The target is a DUF2262 domain-containing protein from Achromobacter.

Target sequence: MTTADHPFLASLTLNTSEDGLRYLQGNIDTSPDINGGQVYVSVQVLADSRDNEAGLAAFERIIADLGVYIGKASAYLEEVYRSEPALLGCDASFQLPAGMPLVDGPEVIFHGEEEWSILFAEGVFPICEPYGIMVNFEDGEVADFTDLSGAEDD

Starting minibinder: SRTKLDVYKGGLVIIKIEIEDGEVKEVKIWVPDEDSDDPNDQVEVDVKVRVEGGFVIQKAKAEKPLSPSQQKLVDFYLIVVYRLIHRMLAR

Here is the predicted structure of the unmutated complex.
Amino acid sequence: MTTADHPFLASLTLNTSEDGLRYLQGNIDTSPDINGGQVYVSVQVLADSRDNEAGLAAFERIIADLGVYIGKASAYLEEVYRSEPALLGCDASFQLPAGMPLVDGPEVIFHGEEEWSILFAEGVFPICEPYGIMVNFEDGEVADFTDLSGAEDD
Amino acid sequence: SRTKLDVYKGGLVIIKIEIEDGEVKEVKIWVPDEDSDDPNDQVEVDVKVRVEGGFVIQKAKAEKPLSPSQQKLVDFYLIVVYRLIHRMLAR
């Protein structure tokens, strides 16, 4: 694979672990309406560059429609709020803030079209403090979310 | 002071990240043990990060051999861990 085939690769850095895990990371351009025009991405890649063409093409399509997927993530979380607000850490006193996006600060973590996530830095729900919330996708639809509100020990 | 993160995803994966005074002290991932019928049995993976001109995943050592599906799950959450560490250090 080359930057001629996938221009967004020029902005990414390849990282490789001692165990052979390979991933591309960095900021890529997006719509000015999304995160101020850039989004951080992490894309797992295989060692043989020829094996990455389908995954990179799928990733490119997802990024081109990132606003759609952010909308799906937000709609899913609103549905969880309406049906099972306790899963989001909401008690009886919680009120959904008006005029705010439910989640913000997206990053994309891509393992393949069948399994990828948006890691949001911020959200309105109690479980979004302090590390945000991750919404997981399978085949273009939201599968679930991951609660990142771990406990701190002194 | 210490910062720890325990992450749940349907009870299938647990992540622990311990940072003390701006240094990563411990990173662990637990994935379901495919050799057990108990969904709470897990395989521990110790993660070492490298802080040399940047912050990267250096290696991950599981307490026993992983299946291909377990390795895929670990690889995904290694990337998640890398990003969470950056967020924890930026605070």
């Amino acid at each position: 694979m080359t930057t001629a085939d996938h221009p967004f690769l020029a902005s990414l850095t390849l990282n490789t672990s001692e165990d052979g895990l390979r991933y591309l990371q960095g900021n890529i351009d997006t719509s000015p309406d999304i995160n101020g025009g850039q989004v951080y991405v992490s894309v797992q890649v295989l060692a043989d560059s020829r094996d990455n063409e389908a995954g990179l093409a799928a990733f490119e399509r997802i990024i081109a429609d990132l606003g759609v997927y952010i909308g799906k993530a937000s709609a899913y979380l609103e549905e969880v709020y309406r049906s099972e607000p306790a899963l989001l850490g909401c008690d009886a006193s919680f009120q959904l803030p008006a005029g705010m996006p439910l989640v913000d600060g997206p990053e994309v973590i891509f393992h393949g079209e069948e399994e990828w996530s948006i890691l949001f830095a911020e959200g309105v729900f109690p479980i979004c403090e302090p590390y945000g919330i991750m919404v997981n996708f399978e085949d273009g639809e939201v599968a679930d979310f991951t609660d990142l509100s771990g406990a701190e020990d002194d | 002071s210490r910062t720890k993160l325990d992450v749940y995803k349907g009870g299938l994966v647990i992540i622990k990240i311990e940072i003390e005074d701006g240094e990563v002290k411990e990173v662990k991932i637990w994935v379901p043990d495919e050799d057990s019928d108990d969904p709470n049995d897990q395989v521990e993976v110790d993660v070492k990060v490298r802080v040399e001109g940047g912050f990267v995943i250096q290696k991950a050592k599981a307490e026993k051999p992983l299946s291909p599906s377990q390795q895929k799950l670990v690889d995904f959450y290694l990337i998640v861990v890398y990003r969470l560490i950056h967020r924890m250090l930026a605070r």

All structures and binding outcomes here are computed predictions, not measurements.

The first variant is Q58K+Y77V+R87Y. Initially, binder Q58 hydrogen-bonds to target E18, Y77 rests on target M134, and R87 forms a salt bridge with target E107 while bonding to nearby backbone. Predicted affinity is far lower, so the start remains the current lead. No reliable complex emerges; losing the arginine's network is a plausible cause, but the mutations cannot be separated.

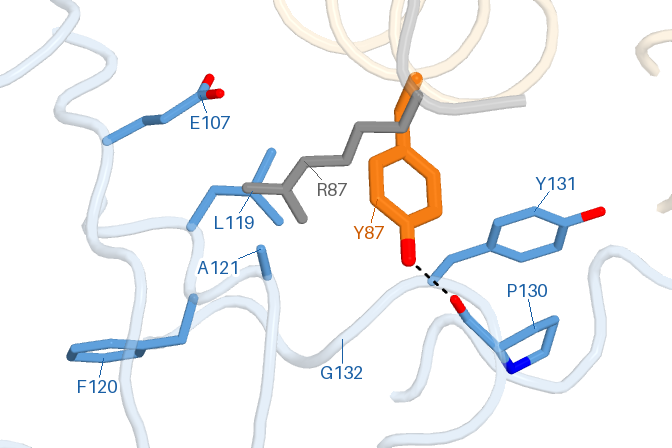
R87Y near target E107, L119 and Y131, with the old side chain gray, the new one orange and target residues blue. These views use one predicted model apiece and draw its polar contacts as dashes; the text counts only contacts that most of the models share.

V56F+R83I changes a strand valine that grazes target N15 and Y23, and a helix arginine that meets target Y40 and E107. The pair is expected to enhance affinity and becomes the current lead. F56 makes little contact, while I83 settles against target I109, suggesting that a nonpolar side chain suits this part of the sheet.

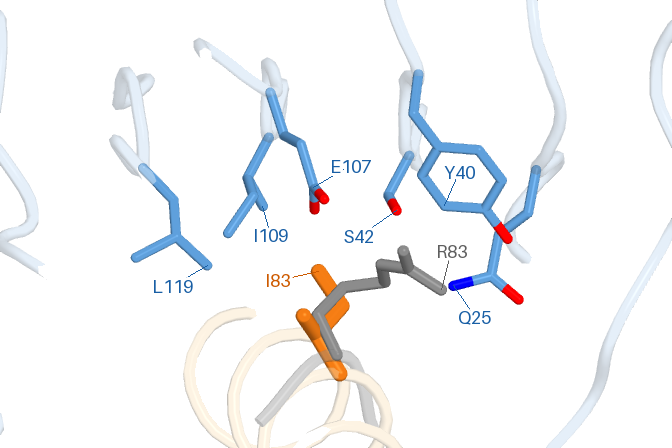
R83I among target Y40, E107 and I109.

In V7N+K72L+Y82T, the old residues touch target L148, H111 and the Y23/Q25 pair, respectively. Predicted affinity drops sharply. T82 hydrogen-bonds to target Q25, but N7 and L72 lose their predecessors' partners, and the binder shifts, releasing its R2 from target D154. A polar asparagine may be a poor match for the target's leucine.

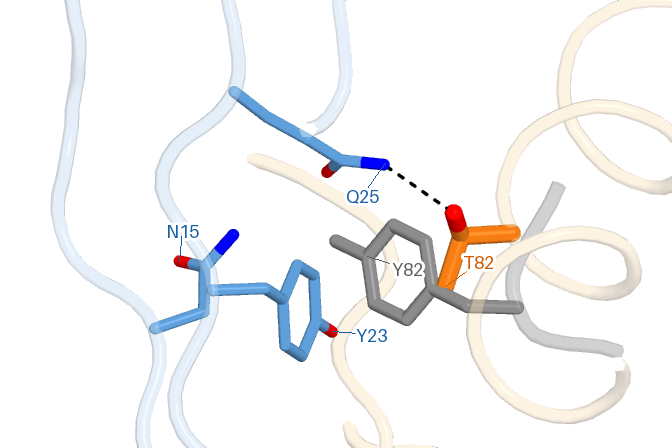
Y82T beside target N15, Y23 and Q25.

I83R alone restores arginine in place of the isoleucine on target I109. This is expected to reduce affinity. The salt bridge to target E107 returns, yet apparently contributes less than compact hydrophobic packing. The comparison isolates the benefit of I83, which stays.

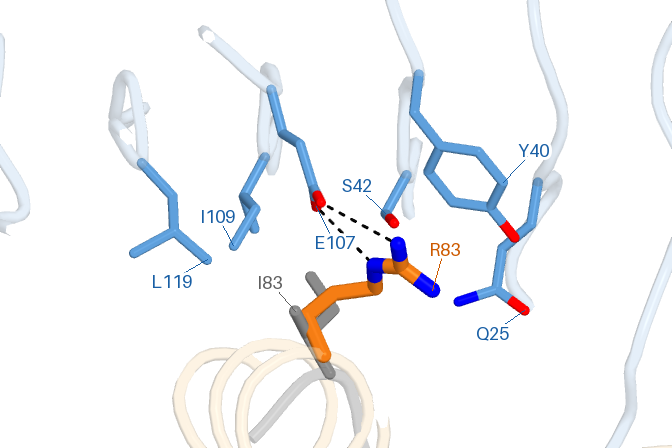
I83R among target Y40, E107 and I109.

I14L+F55M+F56V alters binder strands: I14 and F56 skim target T146 and N15, and F55 lies on target T13. Predicted affinity is higher, making this the current lead. None of the new side chains makes much contact, but binder I57 gains a backbone hydrogen bond with target E18. Shedding aromatic bulk may let that strand sit better.

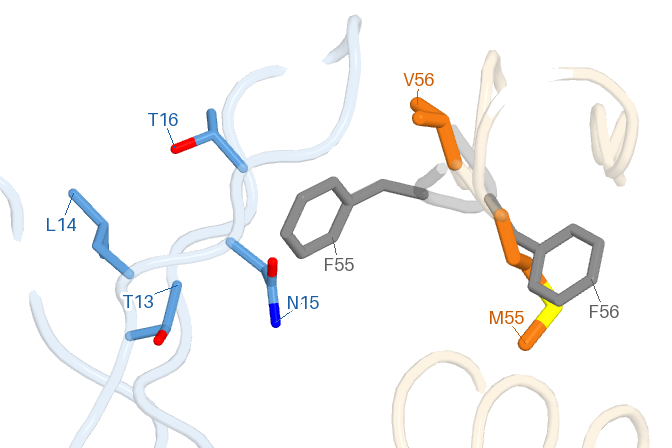
F55M+F56V along target T13 to T16.

K9R replaces a lysine that forms a salt bridge with target D144. Predicted affinity is essentially unchanged, and K9 stays. Arginine keeps that bridge and also reaches target E115 and N136, so either positive residue seems sufficient.

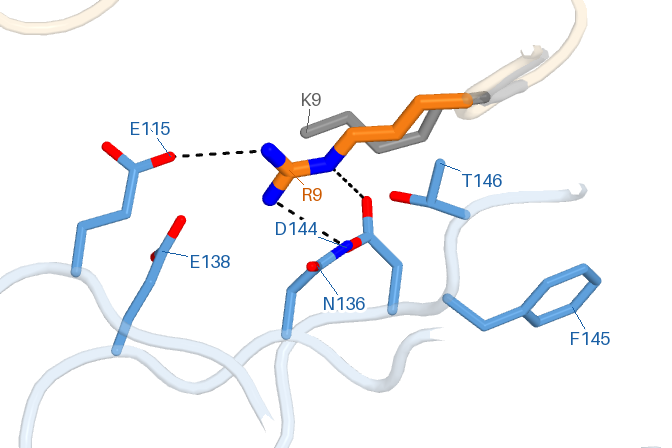
K9R near target E115, N136 and D144.

V7I+D75N changes the valine on target L148 and an aspartate that touches target L21 and hydrogen-bonds to target Q44. The variant is expected to reduce affinity. Both leucine contacts survive, but the Q44 bond disappears, as does the backbone bond from binder Y8 to target D147. The larger isoleucine might disturb its strand, though either mutation could be responsible.

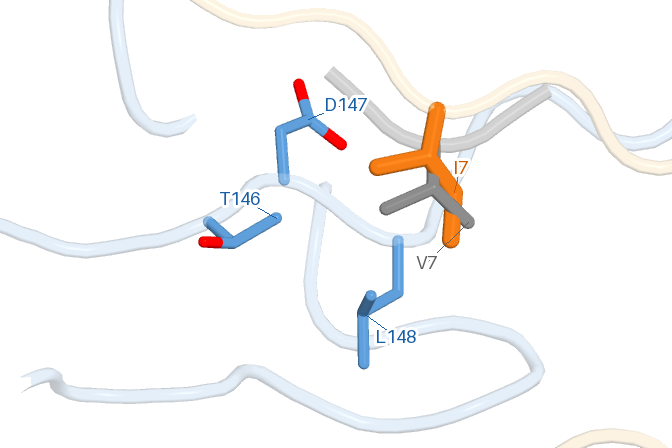
V7I beside target D147 and L148.

Q58A+R87V shortens the glutamine on target E18 and the arginine spanning target E107, L119, A121 and Y131. Predicted affinity is about the same, and the current lead stands. A58 keeps the backbone bond to target E18, which needs no particular side chain. V87 retains only target Y131, so the salt bridge appears dispensable in this combination.

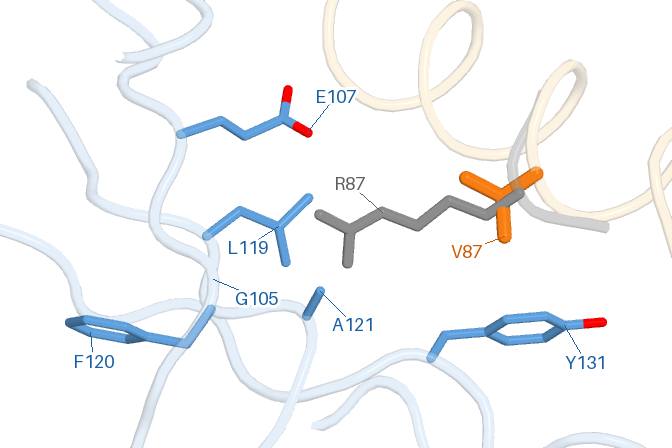
R87V near target E107, L119 and Y131.

In K4A+A60K+V80A, binder K4 and A60 start with backbone bonds to target E152 and D19, and V80 leans on target M134. Predicted affinity is lower. A4 keeps its bond and K60 gains a salt bridge to target D19, but A80 scarcely reaches the target. Lost hydrophobic packing is a likely, though unisolated, cause.

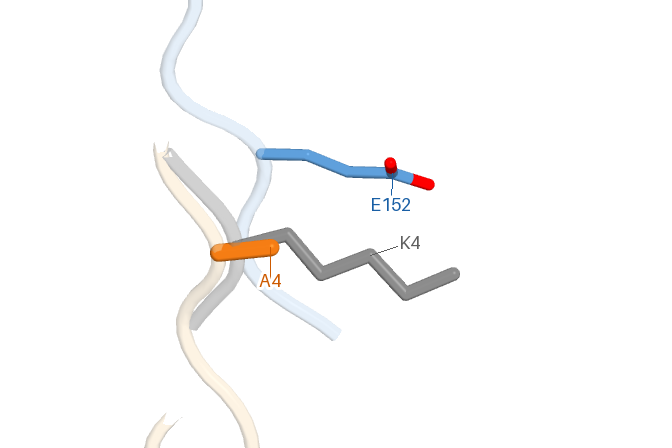
K4A opposite target E152.

K59R+R87F replaces a lysine brushing target D19 and the arginine paired with target E107. The pair is expected to reduce affinity. R59 stays peripheral, while F87 touches target L119 and Y131 without polar bonds. Since the valine variant tolerates losing those bonds, the ring's shape may be the difficulty.

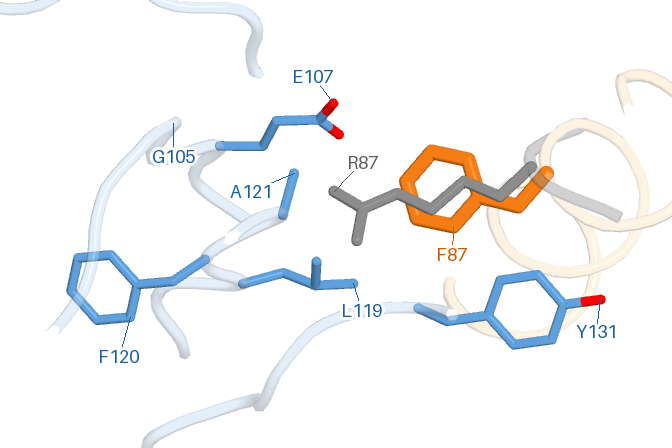
R87F near target E107, L119 and Y131.

V7R+K9L changes the residues on target L148 and D144, respectively. Predicted affinity is much lower. Neither replacement holds a stable contact, and the binder shifts. This strand probably needs its original pattern, with a nonpolar group facing the leucine and a positive charge facing the aspartate.

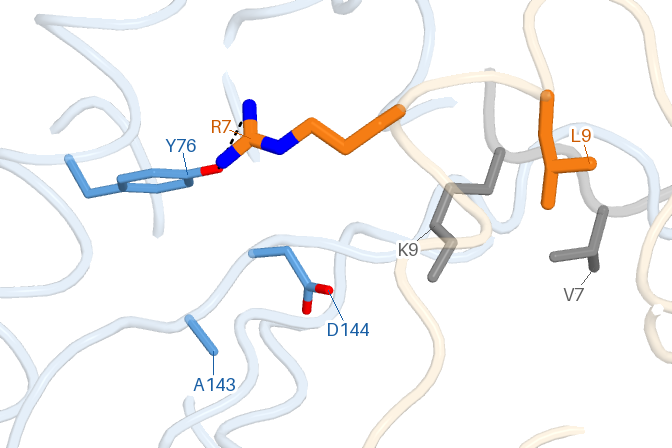
V7R+K9L near target Y76, A143 and D144, with the old binder overlaid on the new pose.

Y82W+M88Q alters the tyrosine on target Y23 and Q25 and the methionine on target Y131. This is expected to reduce affinity greatly. W82 keeps the same partners and Q88 hydrogen-bonds to target Y131, but binder I83 and L84 lose contact with target L119 and L148. Added bulk, added polarity or both may unseat the helix.

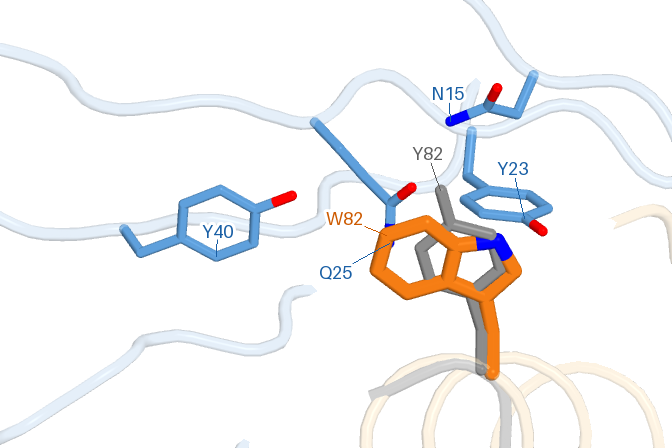
Y82W beside target Y23, Q25 and Y40.

In L5Y+L78D+R91L, binder L5 starts nestled among target Y131, G150 and A151, L78 covers target L21, and R91 meets target P130 and Y131. Predicted affinity falls steeply. With no dependable pose to inspect, crowding at position 5 and a charge against the target's leucine are only possible explanations.

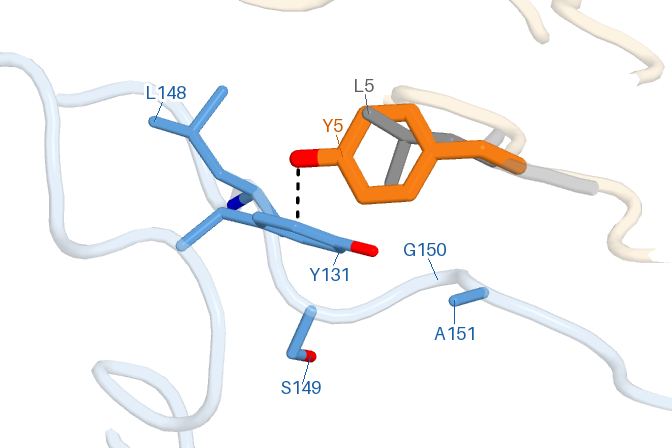
L5Y among target Y131, G150 and A151.

Y82D alone replaces the ring lying on target Y23 and Q25. It is expected to enhance affinity and becomes the current lead. D82 hydrogen-bonds to target N15, Y23 and Q25, and binder M55 and V56 also engage that asparagine. A short carboxylate seems well suited to this cluster of hydrogen-bond donors.

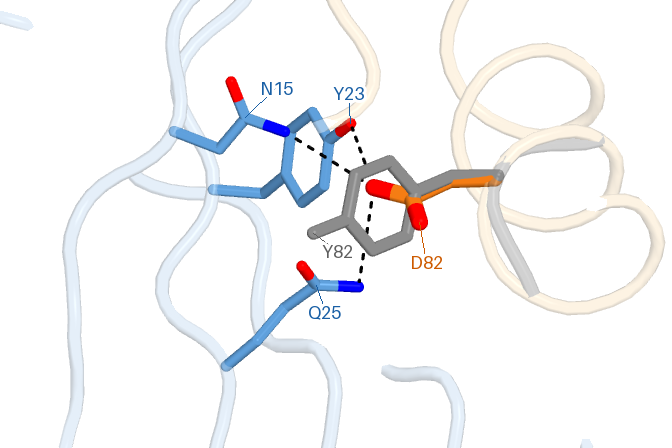
Y82D beside target N15, Y23 and Q25.

D75E lengthens the acidic residue resting on target L21. Predicted affinity holds level, and D75 is retained. Glutamate keeps that contact and adds a hydrogen bond to target Q44, perhaps offset by the cost of ordering a longer side chain.

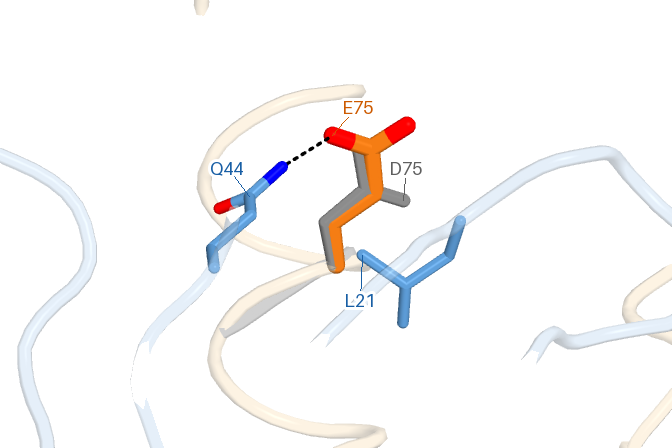
D75E near target L21 and Q44.

D82Y+R87K replaces the aspartate bonded to target N15, Y23 and Q25 and the arginine bridging to target E107. Little change in affinity is expected, so the current lead stays. Y82 returns to packing without hydrogen bonds, and K87 preserves the salt bridge. Lysine may compensate for losing D82, though the contacts do not show how.

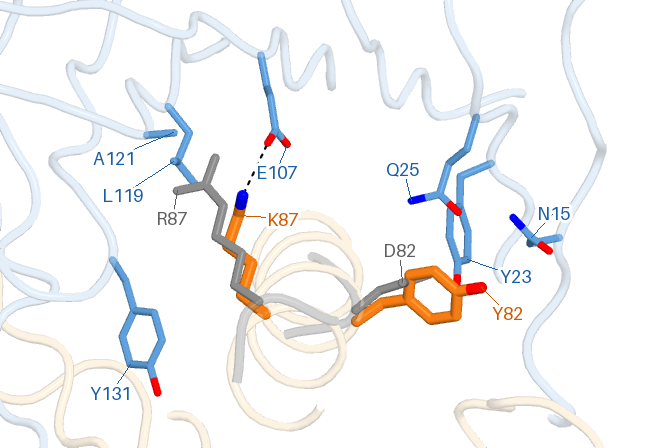
D82Y+R87K with target N15, Y23, Q25, E107 and Y131.

L84Y enlarges a helix leucine that touches target L148. Predicted affinity is far lower. Tyrosine adds contacts with target L119 and Y131, but binder L5, D82 and R87 lose theirs with target G150, Q25 and A121, respectively. The ring probably wedges into too small a space, at its neighbors' expense.

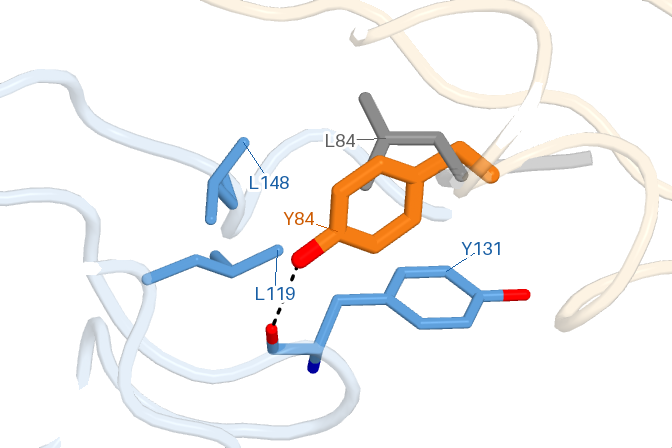
L84Y among target L119, Y131 and L148.

The best design overall carries I14L+F55M+Y82D+R83I, and its predicted affinity is far higher than that of the start.

Final sequence: SRTKLDVYKGGLVLIKIEIEDGEVKEVKIWVPDEDSDDPNDQVEVDVKVRVEGGMVIQKAKAEKPLSPSQQKLVDFYLIVVDILIHRMLAR

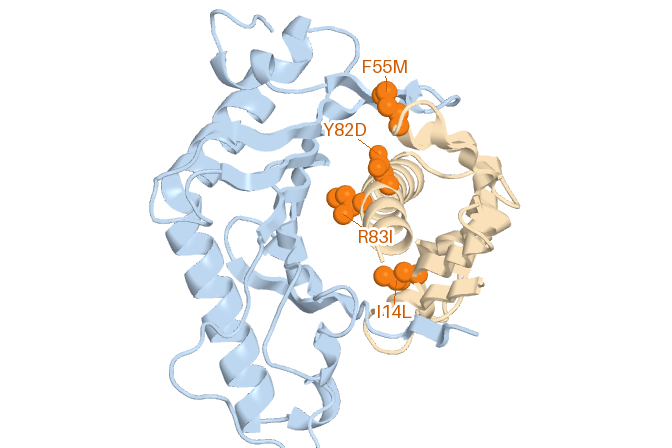
The final complex, with the target pale blue, the binder pale orange and side chains that differ from the start as orange spheres.

The predictions favor a binder helix with a closely fitted hydrophobic face: F76, L78, I79, V80, I83 and L84 cover target L21, I109, M134 and L148, while binder M88 meets target Y131. Single mutations support isoleucine over arginine at 83, leucine over tyrosine at 84, and aspartate over tyrosine at 82, facing target N15, Y23 and Q25. At binder position 87, arginine or lysine pairs with target E107, although a variant with valine also holds level.

Beside the helix, the models favor binder strands that make backbone bonds to the target's C-terminal stretch and its E18/D19 loop. On the first strand they prefer leucine at 5, valine at 7 and a positive residue at 9, facing target D144. They argue against aromatic bulk at 84 and, less certainly because those mutations come in groups, against large rings at 5 or 87, polar residues at 7, 78 or 88, and a smaller residue at 80. Extra salt bridges or hydrogen bonds at the rim bring little predicted gain on their own.